The target was the probable endopeptidase p60 from Clavibacter sp.: MAFAKKQVLARKPYVWGDEGPNTFDCSGLVYAAYRSAGLGWPNWDRLNSSLYFSYTKHVPLSQLEPGDLLFYSYKGTVNTIHHISIYAGNGMMWEANSKDKGLLFSNIYSVKGLMPYGGRV

The starting antibody Fv had a heavy (HC) and a light (LC) chain, each numbered sequentially: VH: EVQLVESGGDLVKPGGSLKLSCAASRFTIKGQVFSWVRQTPDKRLEWVATIAPSDDVLYYPDSVKGRFTISRDNAKNTLYLQMSSLRSEDTAMYYCAREKNTALQYWGQGTSVTVSS VL: DVVMTQTPLSLPVSLGDQASISCRSSQSLLDYDGQTFLHWYLQKPGQSPKVLMYKVSKRASGVSDRFSGSGSGTDFTLKISRVEAEDLGVYFCSQNLGINRTFGAGTKLELK

A model of the two together, with the target as the first chain:
């Protein structure tokens, strides 16, 4: 969590396909944040948003804890997941949104298509 | 370099069971993504199981769901495929493979399973 | 399931020829993170499959720069600039946009 907050406060830009240290996309921020904290899986390779959904344990939104992943889809299906973020608690998330918006601390409903399950790494 | 060696393939009768092993060397399997892929006699490749970084997140196609179980023993650095209720269409060469950068980057040599009366 | 269609199924060549193998998917393999989940495997006679290319155009370790991959969306091509004997075998394209991985039927590259 602290890593993602630091990147948002430094106003680091979104770049599609990047995972830091200077630019991120949505799944790249997740990878970098967990790696920087020494968390996640041993020998973890970078994943995309759909694979993070497939490879994490699914948690109902009512049982989210800070650090859990949130997923956003066009059709409620894994293959239409278009965005991923890190739950920060209290209905808020850390995200790398788009080139125009960058890294943000946002309400979890501010992006369309929130899936009913988060992912626990 | 990474090595994967499958074993346990055999001739079994329909309805039988078989447990395949995939021994890994030169890397630790814990937290890695692995799949079993089979090659049927017509040489087509078919995915049959995936284990996620967590040992309890498992995926199967409908053709084998409920009959096959992928697992790993991290202490033995070995991946398994438990097969039950075997059918003639399960006859194939079975490969284990490690996913990296979304592709199956490392494949074993395969172990042959034949299901026949 | 995503259907992968390879053409041709058999490709007779002479050593030194250029070769081109087509793969078409029944739906786009581009995810919304900008990654395209199309991979190529080569199975030489008597061997297991081995990764050749991943994510369309990235060569696996030890793969000659005679191999190049291209394409986007649903249409993909593997090219061999100068066929050598070591290139003979069956080429499979594969996708794993979600968890359900599927493969093409294969293209056998063989001598005329």
């Amino acid at each position: 969590m602290a890593f993602a907050k630091k990147q948002v406060l430094a106003r680091k830009p979104y770049v599609w396909g990047d995972e830091g240290p200077n630019t991120f996309d949505c799944s790249g921020l997740v990878y970098a944040a967990y790696r920087s904290a020494g968390l996640g899986w041993p020998n973890w390779d970078r994943l995309n948003s759909s694979l993070y959904f497939s490879y994490t344990k699914h948690v109902p939104l009512s049982q989210l804890e800070p650090g859990d992943l949130l997923f956003y889809s066009y059709k409620g299906t894994v293959n239409t997941i278009h965005h991923i973020s890190i739950y920060a608690g209290n209905g808020m998330m850390w995200e790398a949104n788009s080139k125009d918006k960058g890294l943000l601390f946002s309400n979890i409903y501010s992006v369309k298509g929130l899936m009913p399950y988060g992912g626990r790494v | 370099e990474v090595q994967l060696v499958e074993s346990g393939g055999d001739l079994v009768k329909p309805g039988g069971s078989l447990k395949l092993s995939c021994a890994a060397s030169r890397f630790t399997i814990k937290g890695q993504v692995f799949s079993w892929v089979r090659q049927t006699p017509d040489k087509r490749l078919e995915w049959v199981a995936t284990i996620a970084p967590s040992d309890d997140v498992l995926y199967y196609p409908d053709s084998v769901k409920g009959r096959f179980t992928i697992s790993r023993d991290n202490a033995k650095n070995t991946l398994y495929l438990q097969m039950s209720s075997l059918r003639s269409e399960d006859t194939a060469m079975y490969y284990c493979a490690r996913e990296k950068n979304t592709a199956l980057q490392y494949w074993g040599q395969g172990t042959s399973v034949t299901v026949s009366s | 399931d995503v259907v992968m269609t390879q053409t041709p199924l058999s490709l007779p060549v002479s050593l030194g020829d250029q070769a081109s193998i087509s793969c078409r998917s029944s739906q786009s393999l581009l995810d919304y993170d900008g990654q395209t989940f199309l991979h190529w495997y080569l199975q030489k006679p008597g061997q297991s499959p081995k990764v050749l290319m991943y994510k369309v155009s990235k060569r696996a370790s030890g793969v000659s720069d005679r191999f190049s991959g291209s394409g986007s969306g649903t249409d993909f091509t593997l090219k061999i600039s100068r066929v050598e004997a070591e290139d003979l075998g069956v080429y499979f394209c594969s996708q794993n946009l979600g968890i359900n991985r599927t493969f093409g039927a294969g293209t056998k590259l063989e001598l005329k």

Nothing was measured, and all structures and effects on binding were computed predictions.

The first candidate combined HC G31T with LC F37Y. HC G31 had grazed target W41 and P42, and LC F37 had rested on target N48. Judged against the starting design, the pair conferred diminished predicted binding. Both positions kept their contacts, but LC D33 lost its hydrogen bonds to target S27 and S49, which may have outweighed gains elsewhere. The start remained the working design.

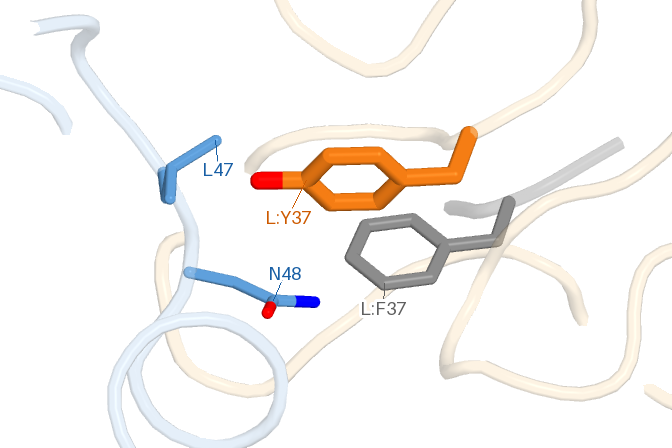
LC F37Y near target L47 and N48, with the old side chain gray, the new one orange and target residues blue. Each close-up shows one of several predicted models, with close polar atoms joined by dashes; a bond that most other predictions lack is treated as absent in the text.

HC S54N replaced a serine at the edge of target W41. According to the prediction, it made the binder no better or worse at holding the target. The asparagine hydrogen-bonded to target W41 and the R120 backbone, perhaps offset by loss of the LC D33 backbone bond to target W16. The swap was dropped.

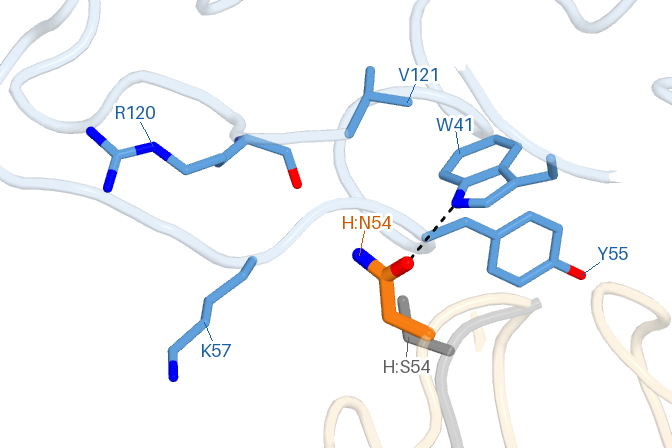
HC S54N near target W41, Y55 and R120.

LC G98N added a side chain where there had been no steady target contact. Benchmarked against the working design, the variant ranked about equally for predicted binding. The asparagine only brushed target S50, L51, V78 and N79, apparently adding little, and LC D33 lost its bond to target S27. The working design stood.

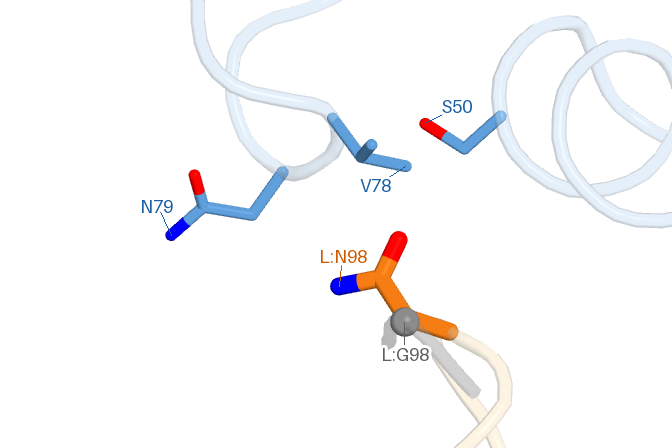
LC G98N near target S50, V78 and N79.

LC L97R replaced a leucine in slight contact with target S50. This variant was predicted to bind more tightly and became the working design. The arginine's backbone hydrogen-bonded to target N48, and packing grew elsewhere against target L47, S49 and Y55, although LC D33 lost its bond to target W16. The loops may have settled more favorably, but the contacts showed no direct role for the charged side chain.

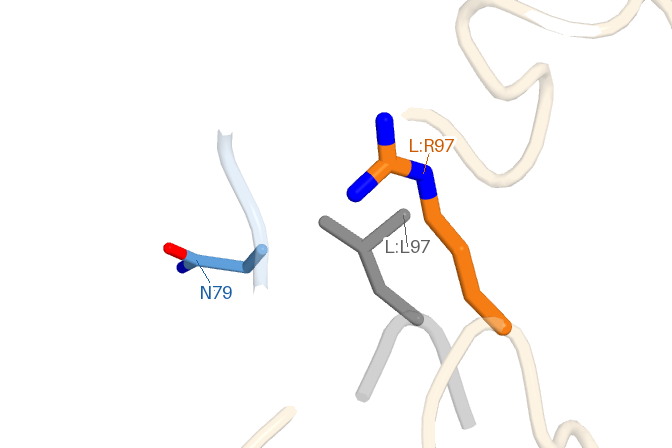
LC L97R near target N79.

The next candidate paired HC V57N with LC D31N. The valine had skimmed target S54, T56 and K57, while the aspartate had packed against and hydrogen-bonded to target N48. The swaps conferred improved predicted binding over the working design and were carried forward. HC N57 hydrogen-bonded to the backbone of target S54 and T56, and LC N31 kept the N48 bond while its backbone bonded to target W16. These polar contacts plausibly outweighed a lost salt bridge between HC D56 and target K57, though neither swap was tested alone.

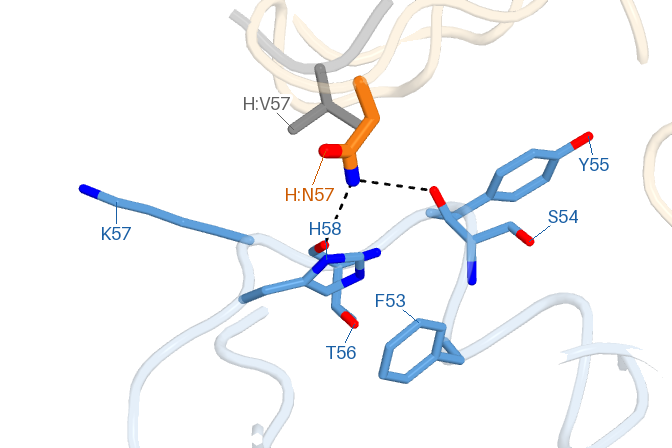
HC V57N near target S54, T56 and K57.

LC Y32Q/F37Y altered two aromatic residues: the tyrosine had lain against target Y74, T80 and H82, and the phenylalanine against target L47, N48 and L51. According to the prediction, the pair made the binder far worse at holding the target, and it was discarded. LC Q32 retained packing only with H82, while LC Y37 left L47 and bonded to the backbone of target R46 and N48. Lost aromatic packing was a likely cause, with each swap's share unresolved.

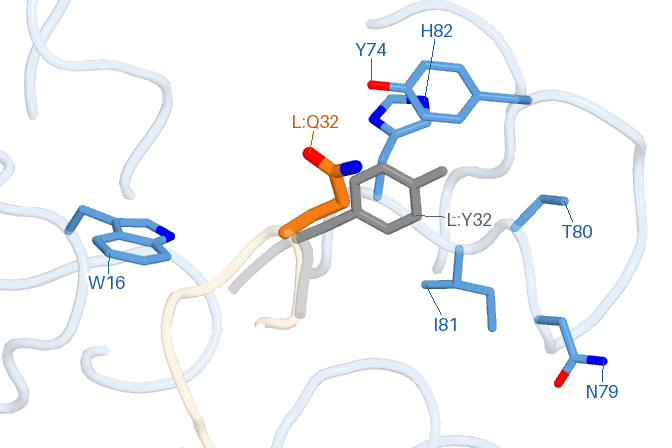
LC Y32Q near target Y74, T80 and H82.

HC Y59D/N101T changed a tyrosine that had packed against target S54 and bonded to its backbone, and an asparagine whose backbone had bonded to target D45. The variant ranked below the working design for predicted binding and was set aside. HC T101 preserved the backbone bond, but HC D59 scarcely reached S54. Losing the tyrosine may have mattered, as may the loss of LC bonds to target R46 and N48.

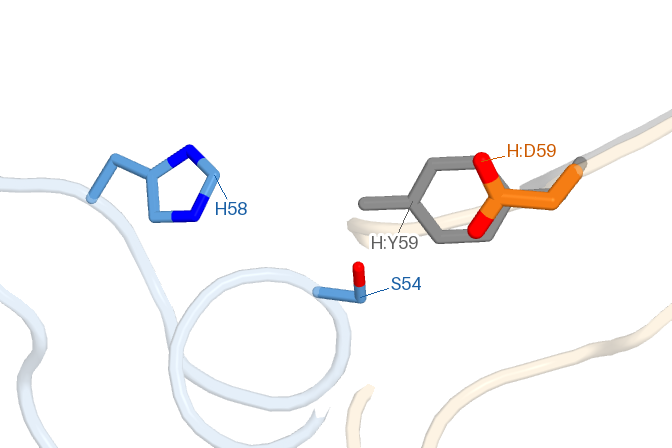
HC Y59D near target S54 and H58.

LC G34S replaced a glycine whose backbone had hydrogen-bonded to target D25. The variant was expected to bind about as tightly as the working design and was not adopted. The serine met target W16 and bonded to D25 and the G17 backbone. Its neighbors in the loop lost contacts with target W16 and N48, suggesting an even trade.

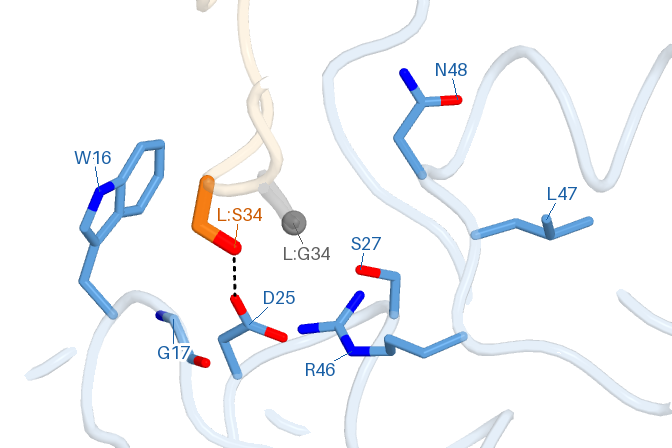
LC G34S near target W16, G17 and D25.

LC N96Q/G98N changed two residues that had only grazed target L51. Judged against the working design, the pair conferred improved predicted binding, and both swaps were kept. LC Q96 hydrogen-bonded to target Y55 and LC N98 to target N79, while the HC gained contacts with target P42 and N43. Because LC G98N alone had been neutral on an earlier design, the longer reach of glutamine, or the combination, may have been responsible.

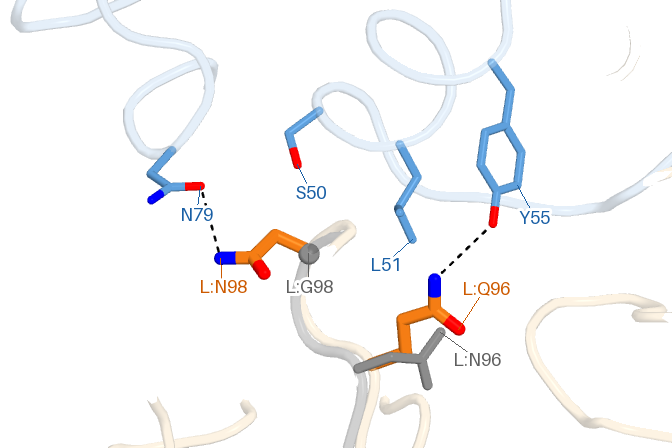
LC N96Q/G98N near target S50, L51, Y55 and N79.

LC Q35V replaced a glutamine that had hydrogen-bonded to target E19 and the G17 backbone and leaned on R46. In the prediction, the swap left the binder worse at holding the target, and it was dropped. Valine packed against target R46 and N48 but could not supply those side-chain hydrogen bonds, which probably explained the decline.

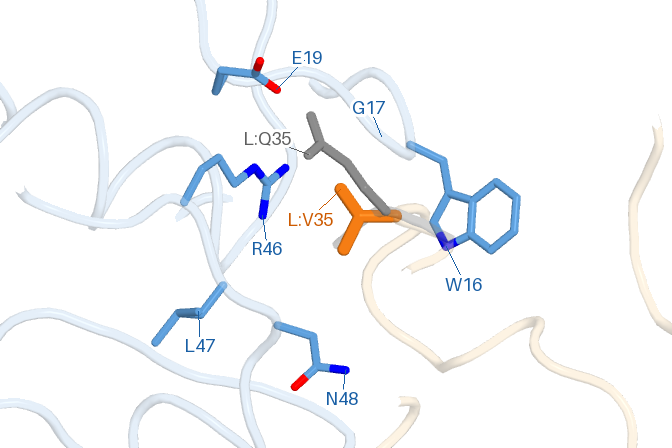
LC Q35V near target G17, E19, R46 and N48.

HC G31A/D56Y enlarged two residues with marginal contacts, the glycine at target W41 and P42 and the aspartate at target K57. Benchmarked against the working design, the candidate ranked lower for predicted binding and was not kept. The alanine packed against P42 and the tyrosine against K57, but LC backbone bonds to target W16 and D25 disappeared. Added bulk on the HC side may have shifted the LC.

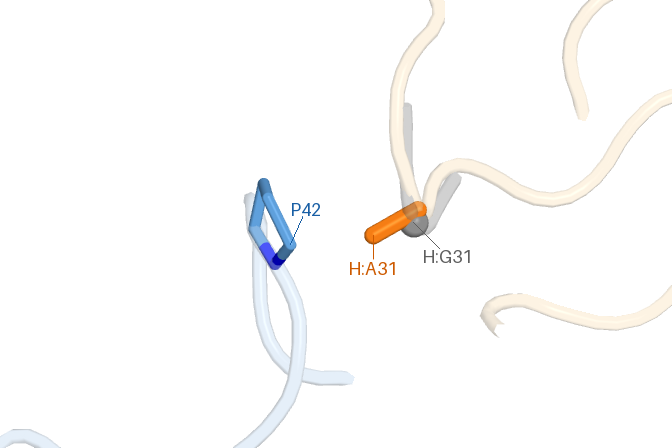
HC G31A near target P42.

HC Y59N/T102W exchanged the tyrosine at target S54 and a threonine lightly touching target L47 and L51. This variant was predicted to bind far less tightly than the working design and was rejected. It could not be placed reliably on the target, so no contacts could explain the result.

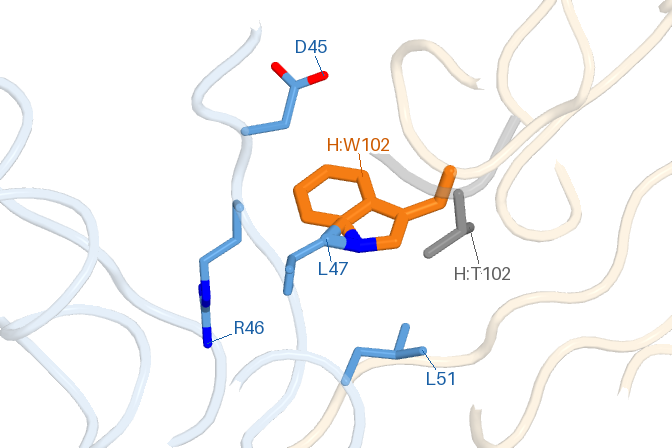
HC T102W with target D45, R46, L47 and L51.

HC P53N replaced a proline seated against target W41 and Y55. Relative to the working design, it conferred diminished predicted binding, so the proline stayed. The asparagine kept the W41 contact, but neither it nor HC E99 packed against target Y55, and LC R97 lost its bond to target N48. The compact, nonpolar ring probably suited this aromatic patch better.

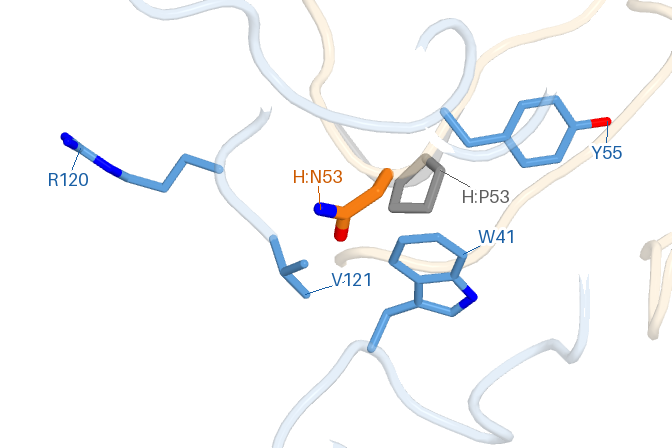
HC P53N near target W41 and Y55.

In HC R98L/T102Y, the arginine had lain at the fringe of target N43 and the threonine at that of target L47 and L51. According to the prediction, the swaps made the binder far worse at holding the target, and neither was retained. HC Y102 packed against target L47, L51 and Y55, but HC K100 and N101 lost bonds to the backbone of target N43, W44 and R46. HC E99 also approached the like-charged target D45. One or both swaps likely displaced this loop.

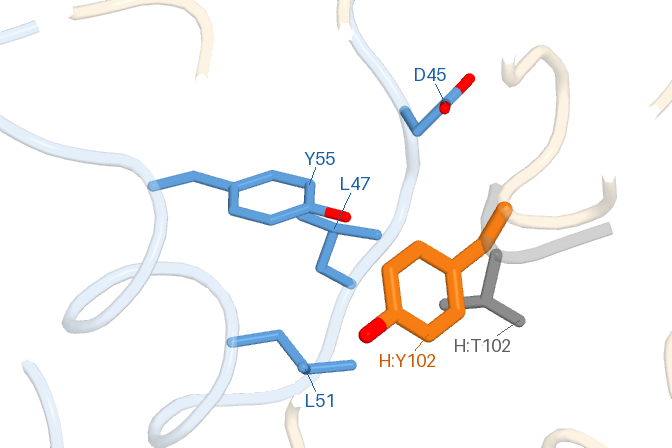
HC T102Y near target D45, L47, L51 and Y55.

LC G34H/R97I changed residues whose backbones had bonded to target D25 and N48, respectively. The variant ranked lower than the working design for predicted binding and was discarded. LC I97 kept its bond, whereas LC H34 traded the D25 bond for packing against target W16 and G17. HC K100 also lost its hold on target N43 and W44. The missing hydrogen bonds were a plausible cause, though neither swap could be singled out.

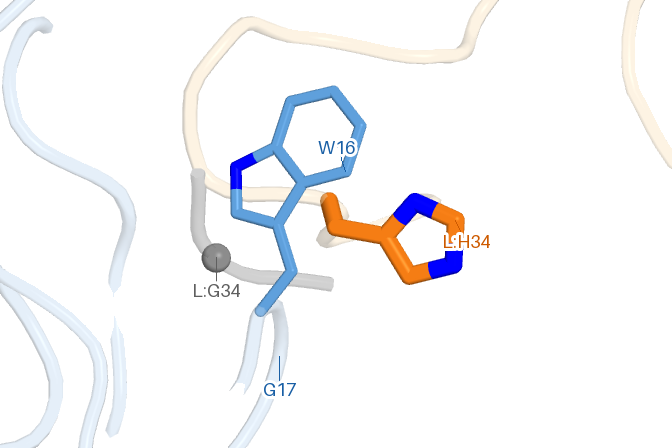
LC G34H near target W16 and G17, with the old binder laid onto the new pose.

The best design overall carried HC V57N and LC D31N/N96Q/L97R/G98N. Its interface was modelled with confidence, and it ranked far above the start for predicted binding: VH: EVQLVESGGDLVKPGGSLKLSCAASRFTIKGQVFSWVRQTPDKRLEWVATIAPSDDNLYYPDSVKGRFTISRDNAKNTLYLQMSSLRSEDTAMYYCAREKNTALQYWGQGTSVTVSS VL: DVVMTQTPLSLPVSLGDQASISCRSSQSLLNYDGQTFLHWYLQKPGQSPKVLMYKVSKRASGVSDRFSGSGSGTDFTLKISRVEAEDLGVYFCSQQRNINRTFGAGTKLELK

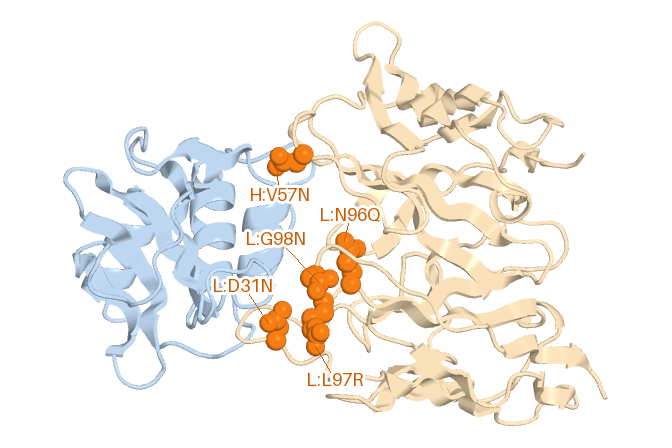
The final complex, with the target pale blue, the binder pale orange and side chains that differ from the start as orange spheres.

The predictions favored packing around target Y55, supplied by HC V33, T50, A52 and P53 and LC I99, with hydrogen bonds from HC E99 and LC Q96. They favored amides at HC 57 for the backbone of target S54 and T56, and at LC 35 for target G17 and E19. Arginine was preferred at LC 97, while asparagines at LC 31 and 98 were supported only as parts of pairs, as were HC N57 and LC Q96. Paired swaps also argued for keeping the aromatic LC Y32, LC F37 and HC Y59. The predictions disfavored added bulk at HC 31, 56 and 102, again in pairs, and new packing generally did not repay lost hydrogen bonds to the target's loops.